Scientist: What surface does the binder cover on this hydroxymyristoyl-ACP dehydratase from Pseudonocardiaceae? These are the starting sequences.

Target: MSFYVDPADPVFAGHYPGFPIMPGLFVLDHVTAALPGHRVIGLDRAKFVRPVFPGDTLTVETDLTAEEDHVRCAAKVSTGAGTVAEFKLRLVTT

Starting minibinder: SLNHYFYEAIGTKELEKDGKKYYAALFRNANGEYAVVLFSISEEGKVKIHKVEELEDVDEDDVEDVFIKKAYELLEELQ

Here is the predicted structure of the unmutated complex.
Amino acid sequence: MSFYVDPADPVFAGHYPGFPIMPGLFVLDHVTAALPGHRVIGLDRAKFVRPVFPGDTLTVETDLTAEEDHVRCAAKVSTGAGTVAEFKLRLVTT
Amino acid sequence: SLNHYFYEAIGTKELEKDGKKYYAALFRNANGEYAVVLFSISEEGKVKIHKVEELEDVDEDDVEDVFIKKAYELLEELQ
Repeated sequence: MSFYVDPADPVFAGHYPGFPIMPGLFVLDHVTAALPGHRVIGLDRAKFVRPVFPGDTLTVETDLTAEEDHVRCAAKVSTGAGTVAEFKLRLVTT
Repeated sequence: SLNHYFYEAIGTKELEKDGKKYYAALFRNANGEYAVVLFSISEEGKVKIHKVEELEDVDEDDVEDVFIKKAYELLEELQ
């Protein structure tokens, strides 16, 4: 699933101006948007390895594995420049 | 002058306060400087950043222990 990073997105204008990790954590919003019908109940790992810039297109790839009490999600986010972030999440169905 | 952006996350810690889950992430920049971010994820799946603190003069050998201590400190200060 792909998401365009709109240069006019309020995240660039007002959230945490001057602190660069905001684009990396902003990526997680796109991962959760790619997981309809699920709610995050835990984050086991977050890895941010490349900045995301306005005008990038983010590709979110998810791999879901059912467990007894939850769903385990491995998410990889990339742009044309390569991988920008990886996450391991615990989810429940809603 | 120098690039102060933090983009590489090299550690995470799951935390809990008053029945609510929080997360701390340890970031490093190109200059070898470290920052800790305390955040949560809403029921709608949105990230909310609660606290950000740059670490001062941290030795690479100590950074994991400093990160864990800072994560709990930031959580305790949260209100």

Colleague: It covers the target's strand from Val40 to Phe48, the helical stretch from Ile21 to Thr32, and the loops around Phe19 and Pro51, using its own four strands and an N-terminal loop. All structures and binding changes here are computed predictions, not observations.

Scientist: Each design is compared with the reference, the best so far. What do the binder substitutions Ala9→Ser and Glu76→Asp do?

Colleague: The pair is computed to be favorable and becomes the reference. In the first strand, Ser9 keeps alanine's backbone pairing with target Phe48 and adds hydrogen bonds to the backbone of target Ala46 and Phe48. A small hydroxyl plausibly suits this exposed strand edge. Asp76, in the binder's helix, makes no lasting contact.

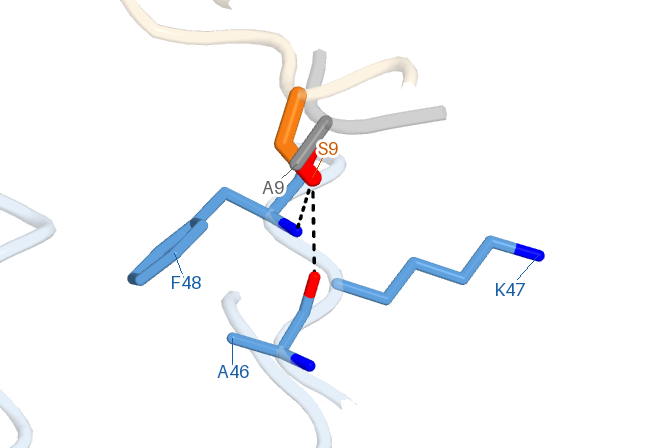
Ala9→Ser beside target Ala46, Lys47 and Phe48, with old side chains gray, new ones orange and target residues blue. The close-ups each come from a single predicted structure, whose polar contacts are dashed; only those that persist from model to model count as bonds in the text.

Scientist: What about Phe6→Tyr, Gly32→Asp and Glu56→Lys?

Colleague: They are predicted to be neutral, so the reference stands. Loop residue 6 goes from grazing target Pro20 and Met22 to resting on Pro20, while positions 32 and 56 stay off the interface.

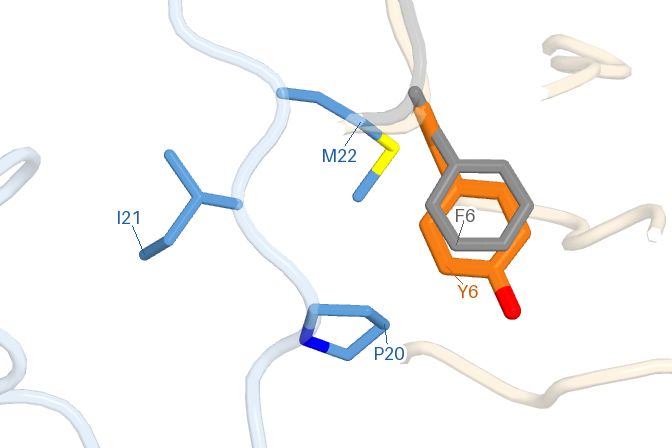
Phe6→Tyr near target Pro20, Ile21 and Met22.

Scientist: And Ser9→Glu, Glu14→Pro, Ile49→Val and Val52→Ala?

Colleague: That design is far inferior by the score. Glu9 loses serine's hydrogen bonds, and Pro14 gives up a salt bridge to target Arg90. In the fourth strand, the smaller Val49 only brushes target Leu25 and Phe26, and Ala52 no longer reaches target Phe19. Any of these losses could contribute.

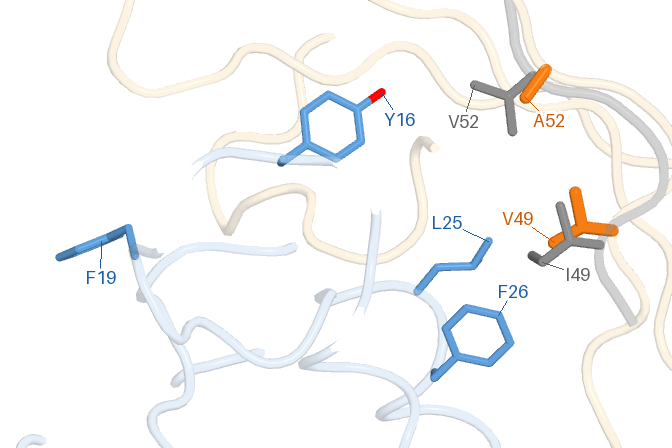
Ile49→Val and Val52→Ala with target Tyr16, Phe19, Leu25 and Phe26.

Scientist: How do Tyr5→Phe, Tyr7→Phe, Ser9→Phe and Lys21→Asp fare?

Colleague: They are predicted to be strongly deleterious. The binder shifts, and Phe7 moves from target Arg50 and Pro51 to Phe19 and Ile21. Hydrogen bonds to the target backbone disappear at binder positions 5, 9 and 21, where the new side chains cannot donate them.

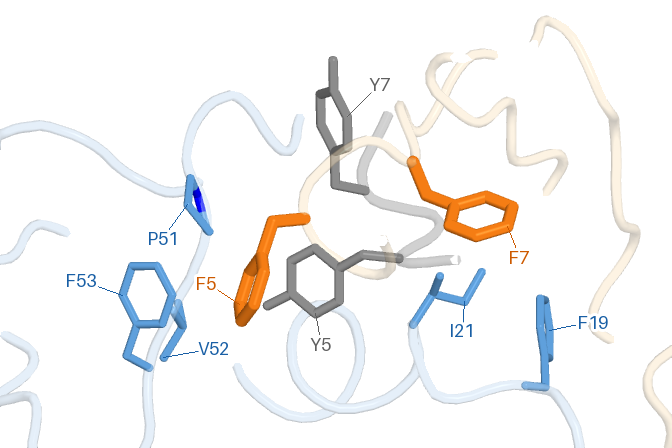
Tyr5→Phe and Tyr7→Phe, the old binder laid onto the new pose, with target Phe19, Ile21, Pro51, Val52 and Phe53.

Scientist: What happens with Phe6→Leu, Phe27→Val and Phe39→Tyr?

Colleague: The combination is computed to be unfavorable. Leu6 finds target Phe19 and Ile21, and Tyr39 keeps its predecessor's contacts. But Val27, in the second strand, trades target Phe48 for Phe19 and Met22, and binder Ser9 loses a hydrogen bond to Phe48. Valine may be too short to replace the ring.

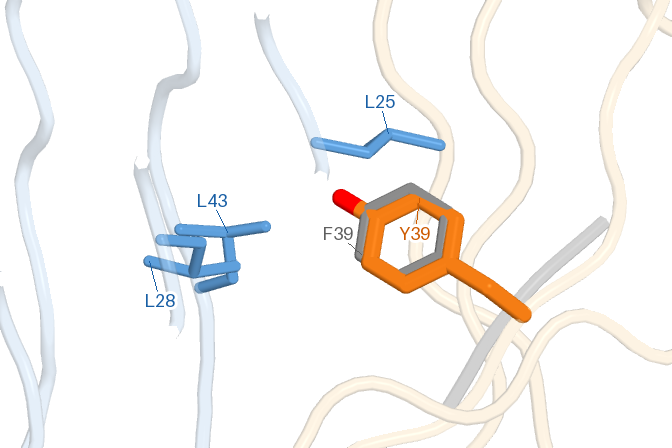
Phe39→Tyr beside target Leu25, Leu28 and Leu43.

Scientist: Take Leu2→Ile, Glu8→Ala and Tyr23→Trp.

Colleague: By the score, they are far inferior. Trp23 covers target Gly42 and Leu43 as tyrosine does, and the other two positions have little contact either way. Binder Glu14 loses its hydrogen bond to target Leu43, but the contacts hardly explain so large a drop.

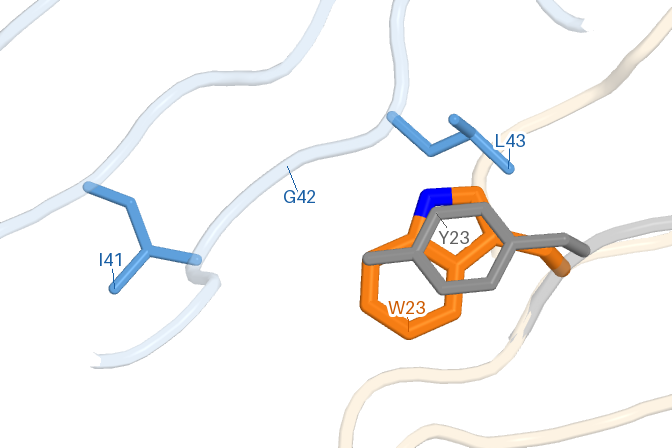
Tyr23→Trp with target Ile41, Gly42 and Leu43.

Scientist: What of His4→Pro, Glu14→Asp and Tyr23→Phe?

Colleague: These are predicted to be beneficial, giving a new reference with a shifted pose. Phe23 moves from target Gly42 and Leu43 to Val40, Ile41 and Gly42. The shorter Asp14 keeps the salt bridge to target Arg90 without sitting near target Asp44, which may ease repulsion. Pro4 has no steady contact, but binder Asn3 now hydrogen-bonds to the backbone of target Val49. Binder Ser9 loses its pairing with target Phe48. No single substitution can be credited.

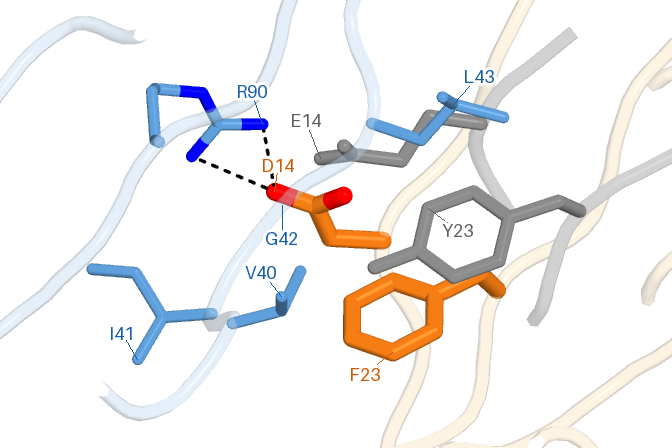
Tyr23→Phe and Glu14→Asp with target Val40, Ile41, Gly42, Leu43 and Arg90.

Scientist: And Asn31→Asp, Glu53→Lys and Asp62→Thr?

Colleague: They are computed to be highly unfavorable, although none of these positions holds a target contact before or after. Binder Asn3 and Tyr7 lose hydrogen bonds to the target backbone, so the effect may be indirect, but its cause is unclear.

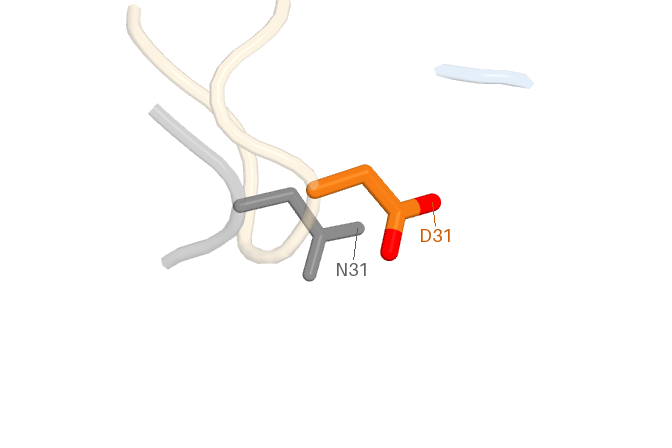
Asn31→Asp, with no target residue close enough to draw.

Scientist: Suppose Phe6→Tyr is paired with Ala35→Ile.

Colleague: The result is predicted to be neutral, and neither is kept. Either ring at position 6 lies against target Lys47 and Val49, and either residue at 35, in the third strand, meets target Phe19. Gains and losses elsewhere may cancel.

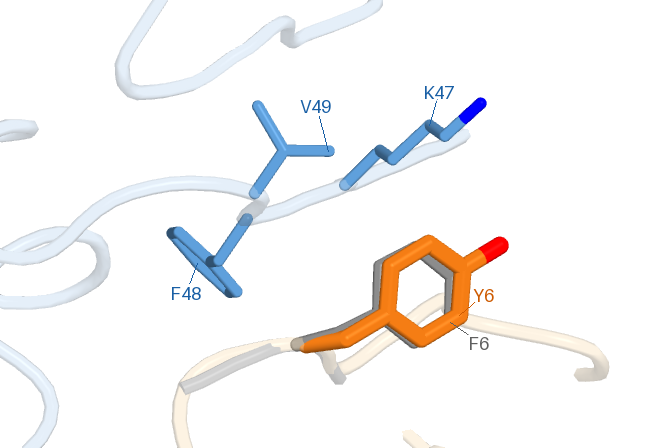
Phe6→Tyr beside target Lys47, Phe48 and Val49.

Scientist: What about Phe6→Tyr with Val47→Ala, Glu56→Lys and Leu74→Met?

Colleague: This design is superior by the score, and all four enter the reference. Ala47 keeps the backbone hydrogen bond to target Asp29, but contacts target Leu25 in place of Leu28 and Asp29. Its neighbor, binder Lys46, gains a salt bridge to Asp29. A smaller residue may let the fourth strand settle against the target helix, though it is not tested alone. Tyr6 keeps the same partners, and positions 56 and 74 remain off the interface.

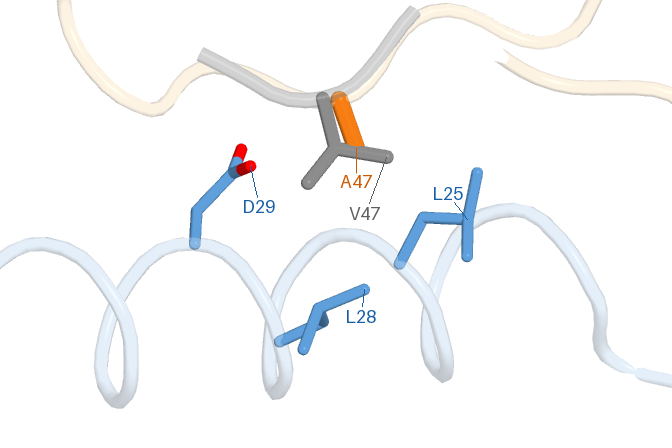
Val47→Ala with target Leu25, Leu28 and Asp29.

Scientist: How about Asp14→Glu, Glu33→Asp and Ala47→Ile?

Colleague: Together they are predicted to be deleterious. Glu14 still pairs with target Arg90, and Asp33 still meets target Phe19. Ile47 returns to valine's contacts with target Leu28 and Asp29, while binder Ile49 loses target Ile21. That fits a preference for a small residue at 47 without proving it.

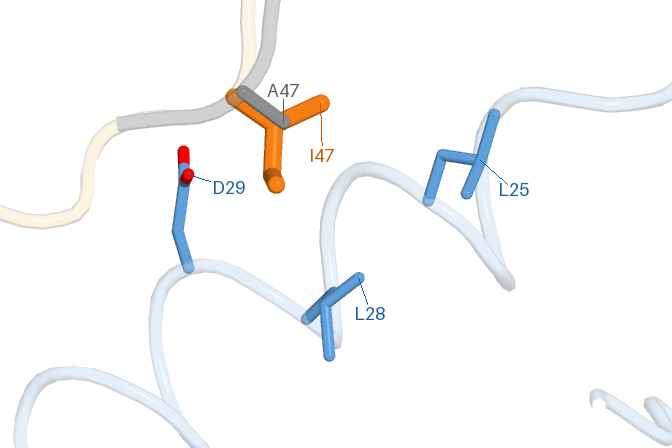
Ala47→Ile with target Leu25, Leu28 and Asp29.

Scientist: And Glu8→Thr, Arg28→Tyr and Val37→Asn?

Colleague: Those are computed to be very unfavorable. Thr8 stays against target Lys47 but cannot form glutamate's salt bridge with target Arg45. Asn37 puts a polar amide against target Ile21, probably a poor substitute for valine. Tyr28 loses only a glancing contact with target Phe19.

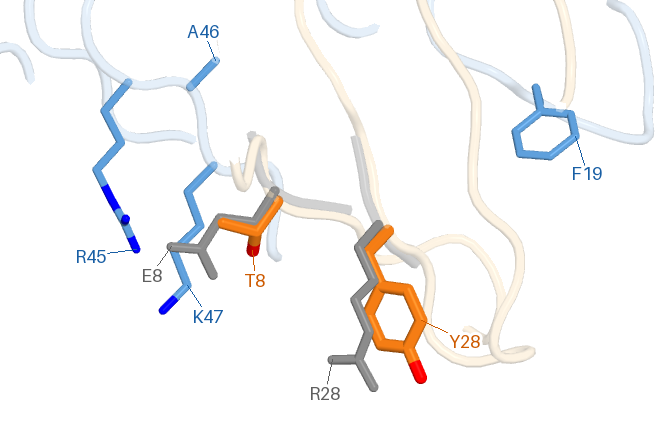
Glu8→Thr and Arg28→Tyr with target Phe19, Arg45, Ala46 and Lys47.

Scientist: What comes of Tyr7→Phe, Glu8→Gly, Asp14→Leu and Asn29→Asp?

Colleague: The design is far inferior by the score. Its placement is too uncertain to read new contacts from. In the reference, binder Tyr7 and Asn29 hydrogen-bond to the backbone of target Pro20 and Gly18, while binder Glu8 and Asp14 pair with target Arg45 and Arg90. The substitutions remove the groups suited to those bonds.

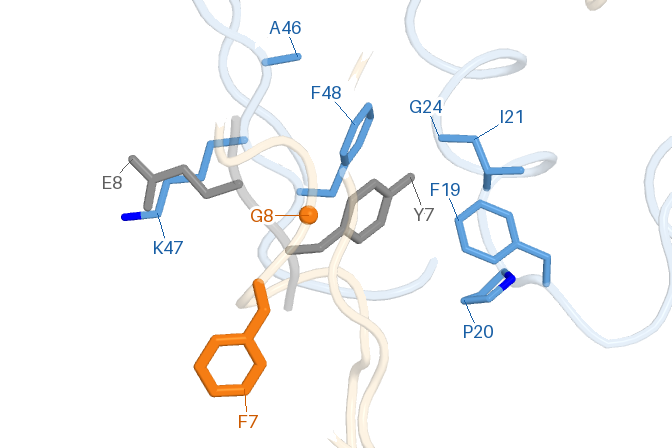
Tyr7→Phe and Glu8→Gly with target Phe19, Pro20, Ile21, Gly24, Ala46, Lys47 and Phe48.

Scientist: Consider Glu8→Lys with Ser9→Glu.

Colleague: The pair is predicted to be severely deleterious. Glu9 takes over the salt bridge to target Arg45 but loses serine's bonds to target Ala46. Binder Lys8 and Ile10 now pair with the backbone of target Phe48 and Ala46, suggesting that the strand slips by one residue. Binder Tyr7 also loses its hold on target Phe19 and Pro20.

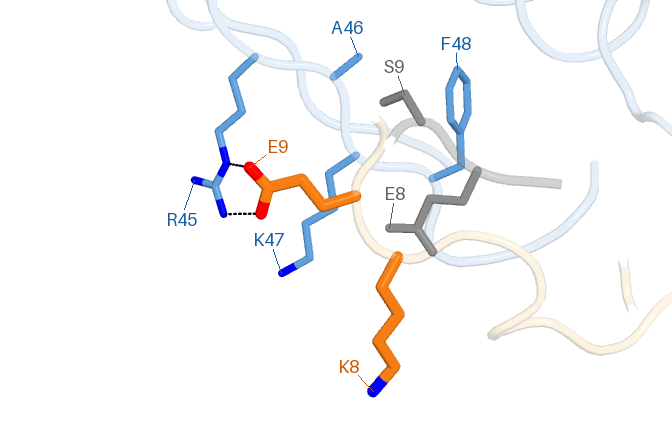
Ser9→Glu and Glu8→Lys, the old binder laid onto the new pose, with target Arg45, Ala46, Lys47 and Phe48.

Scientist: What do Phe39→Gln and Lys46→His give?

Colleague: They give a design inferior by the score. Gln39 only skims target Leu43, where phenylalanine makes a hydrophobic contact. His46, shorter than lysine and mostly uncharged, loses the salt bridge to target Asp29. Either could account for the decline.

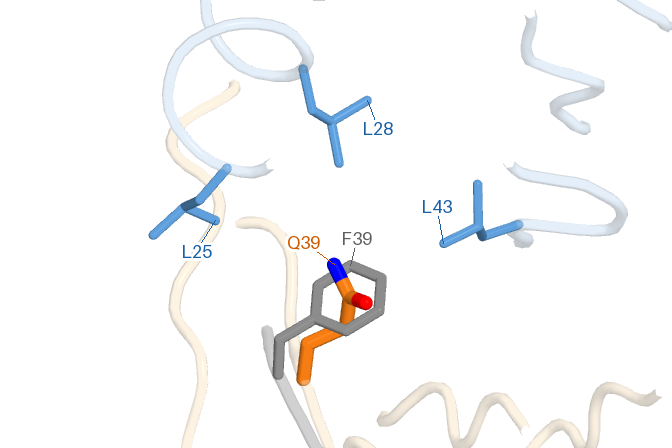
Phe39→Gln near target Leu25, Leu28 and Leu43.

Scientist: And Ser9→Glu, Thr12→Val, Asp14→Glu and Arg28→Lys?

Colleague: This set is computed to be strongly unfavorable. The pose shifts, Glu9 loses the hydrogen bonds to target Ala46, and Val12 lacks the hydroxyl that bonds to the backbone of target Leu43. Glu14 keeps target Arg90 but approaches the like charge of target Asp44. Position 28 remains marginal.

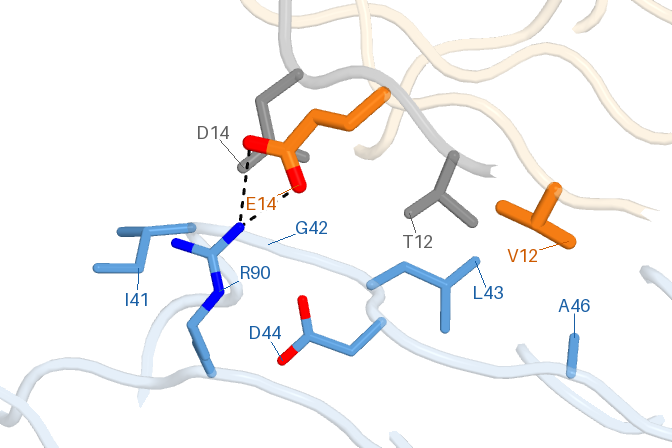
Asp14→Glu and Thr12→Val with target Ile41, Gly42, Leu43, Asp44, Ala46 and Arg90.

Scientist: How do Phe23→His, Phe39→Tyr and Lys48→Arg compare?

Colleague: The prediction is that they are deleterious. The more polar His23 gives up most of phenylalanine's contact with target Val40, Ile41 and Gly42. Tyr39 still meets target Leu43, though binder Thr12 loses it, and Arg48 drops a faint contact with target Leu25.

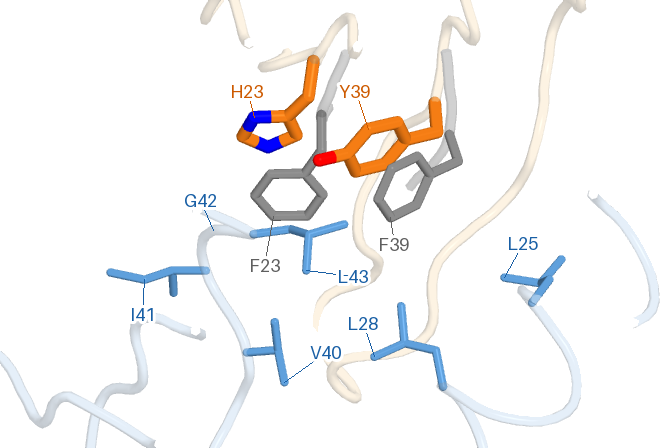
Phe23→His and Phe39→Tyr with target Leu25, Leu28, Val40, Ile41, Gly42 and Leu43.

Scientist: What about Asn3→Gly, Ser9→Ala and Tyr34→Phe?

Colleague: That combination is computed to be unfavorable. Gly3 loses the hydrogen bond to target Val49. Ala9 keeps the backbone pairing with target Ala46 but lacks the hydroxyl's extra bond, consistent with serine's earlier gain. Either ring at 34 scarcely reaches target Phe19.

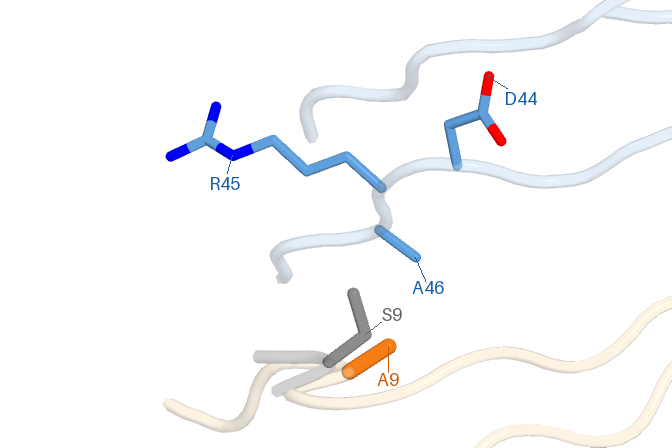
Ser9→Ala beside target Asp44, Arg45 and Ala46.

Scientist: And Tyr5→Leu, Glu8→Trp and Asn29→Gln?

Colleague: They are predicted to be highly deleterious. Leu5 leaves target Arg50 and Pro51 for Pro20, and Trp8 forfeits the salt bridge to target Arg45. Gln29 stays against target Phe19 but loses the hydrogen bond to target Gly18, perhaps because it is too long.

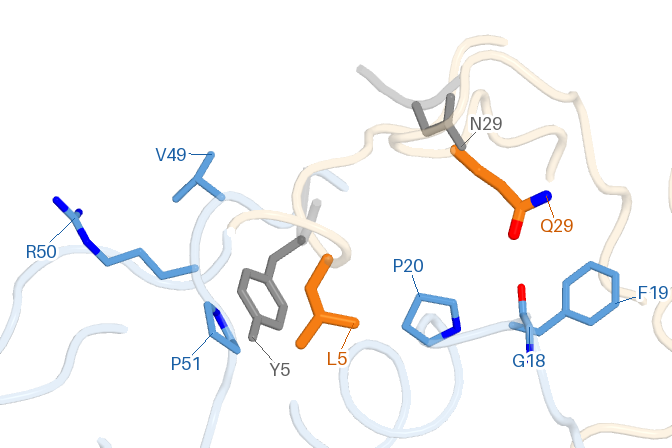
Tyr5→Leu and Asn29→Gln with target Gly18, Phe19, Pro20, Val49, Arg50 and Pro51.

Scientist: Which design is best overall?

Colleague: The reference carrying His4→Pro, Phe6→Tyr, Ala9→Ser, Glu14→Asp, Tyr23→Phe, Val47→Ala, Glu56→Lys, Leu74→Met and Glu76→Asp. It is far superior to the start by the score, with a confidently predicted interface.

Its sequence: SLNPYYYESIGTKDLEKDGKKYFAALFRNANGEYAVVLFSISEEGKAKIHKVEELKDVDEDDVEDVFIKKAYEMLDELQ

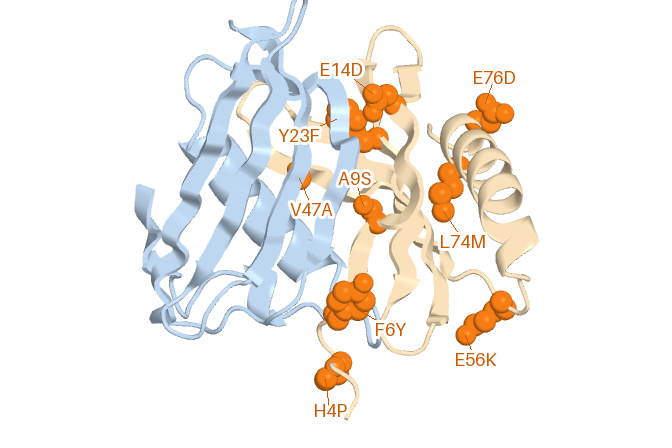
The final complex, target pale blue and binder pale orange, with side chains that differ from the start as orange spheres.

Scientist: So what does this target want from a binder?

Colleague: With the caveat that substitutions come in groups, the predictions favor a first strand paired with target Ala46 and Phe48, with binder Asn3, Tyr7, Ser9, Thr12 and Asn29 hydrogen-bonding to exposed target backbone. They favor binder Glu8, Asp14 and Lys46 opposite target Arg45, Arg90 and Asp29. Aromatic rings at binder positions 5, 23, 27 and 39, along with Val37 and Ile49, cover the target's nonpolar patches, and a small residue seems to suit position 47. The predictions argue against larger residues at binder position 9, removing those hydrogen-bond donors or salt bridges, and putting polar side chains against the hydrophobic surface.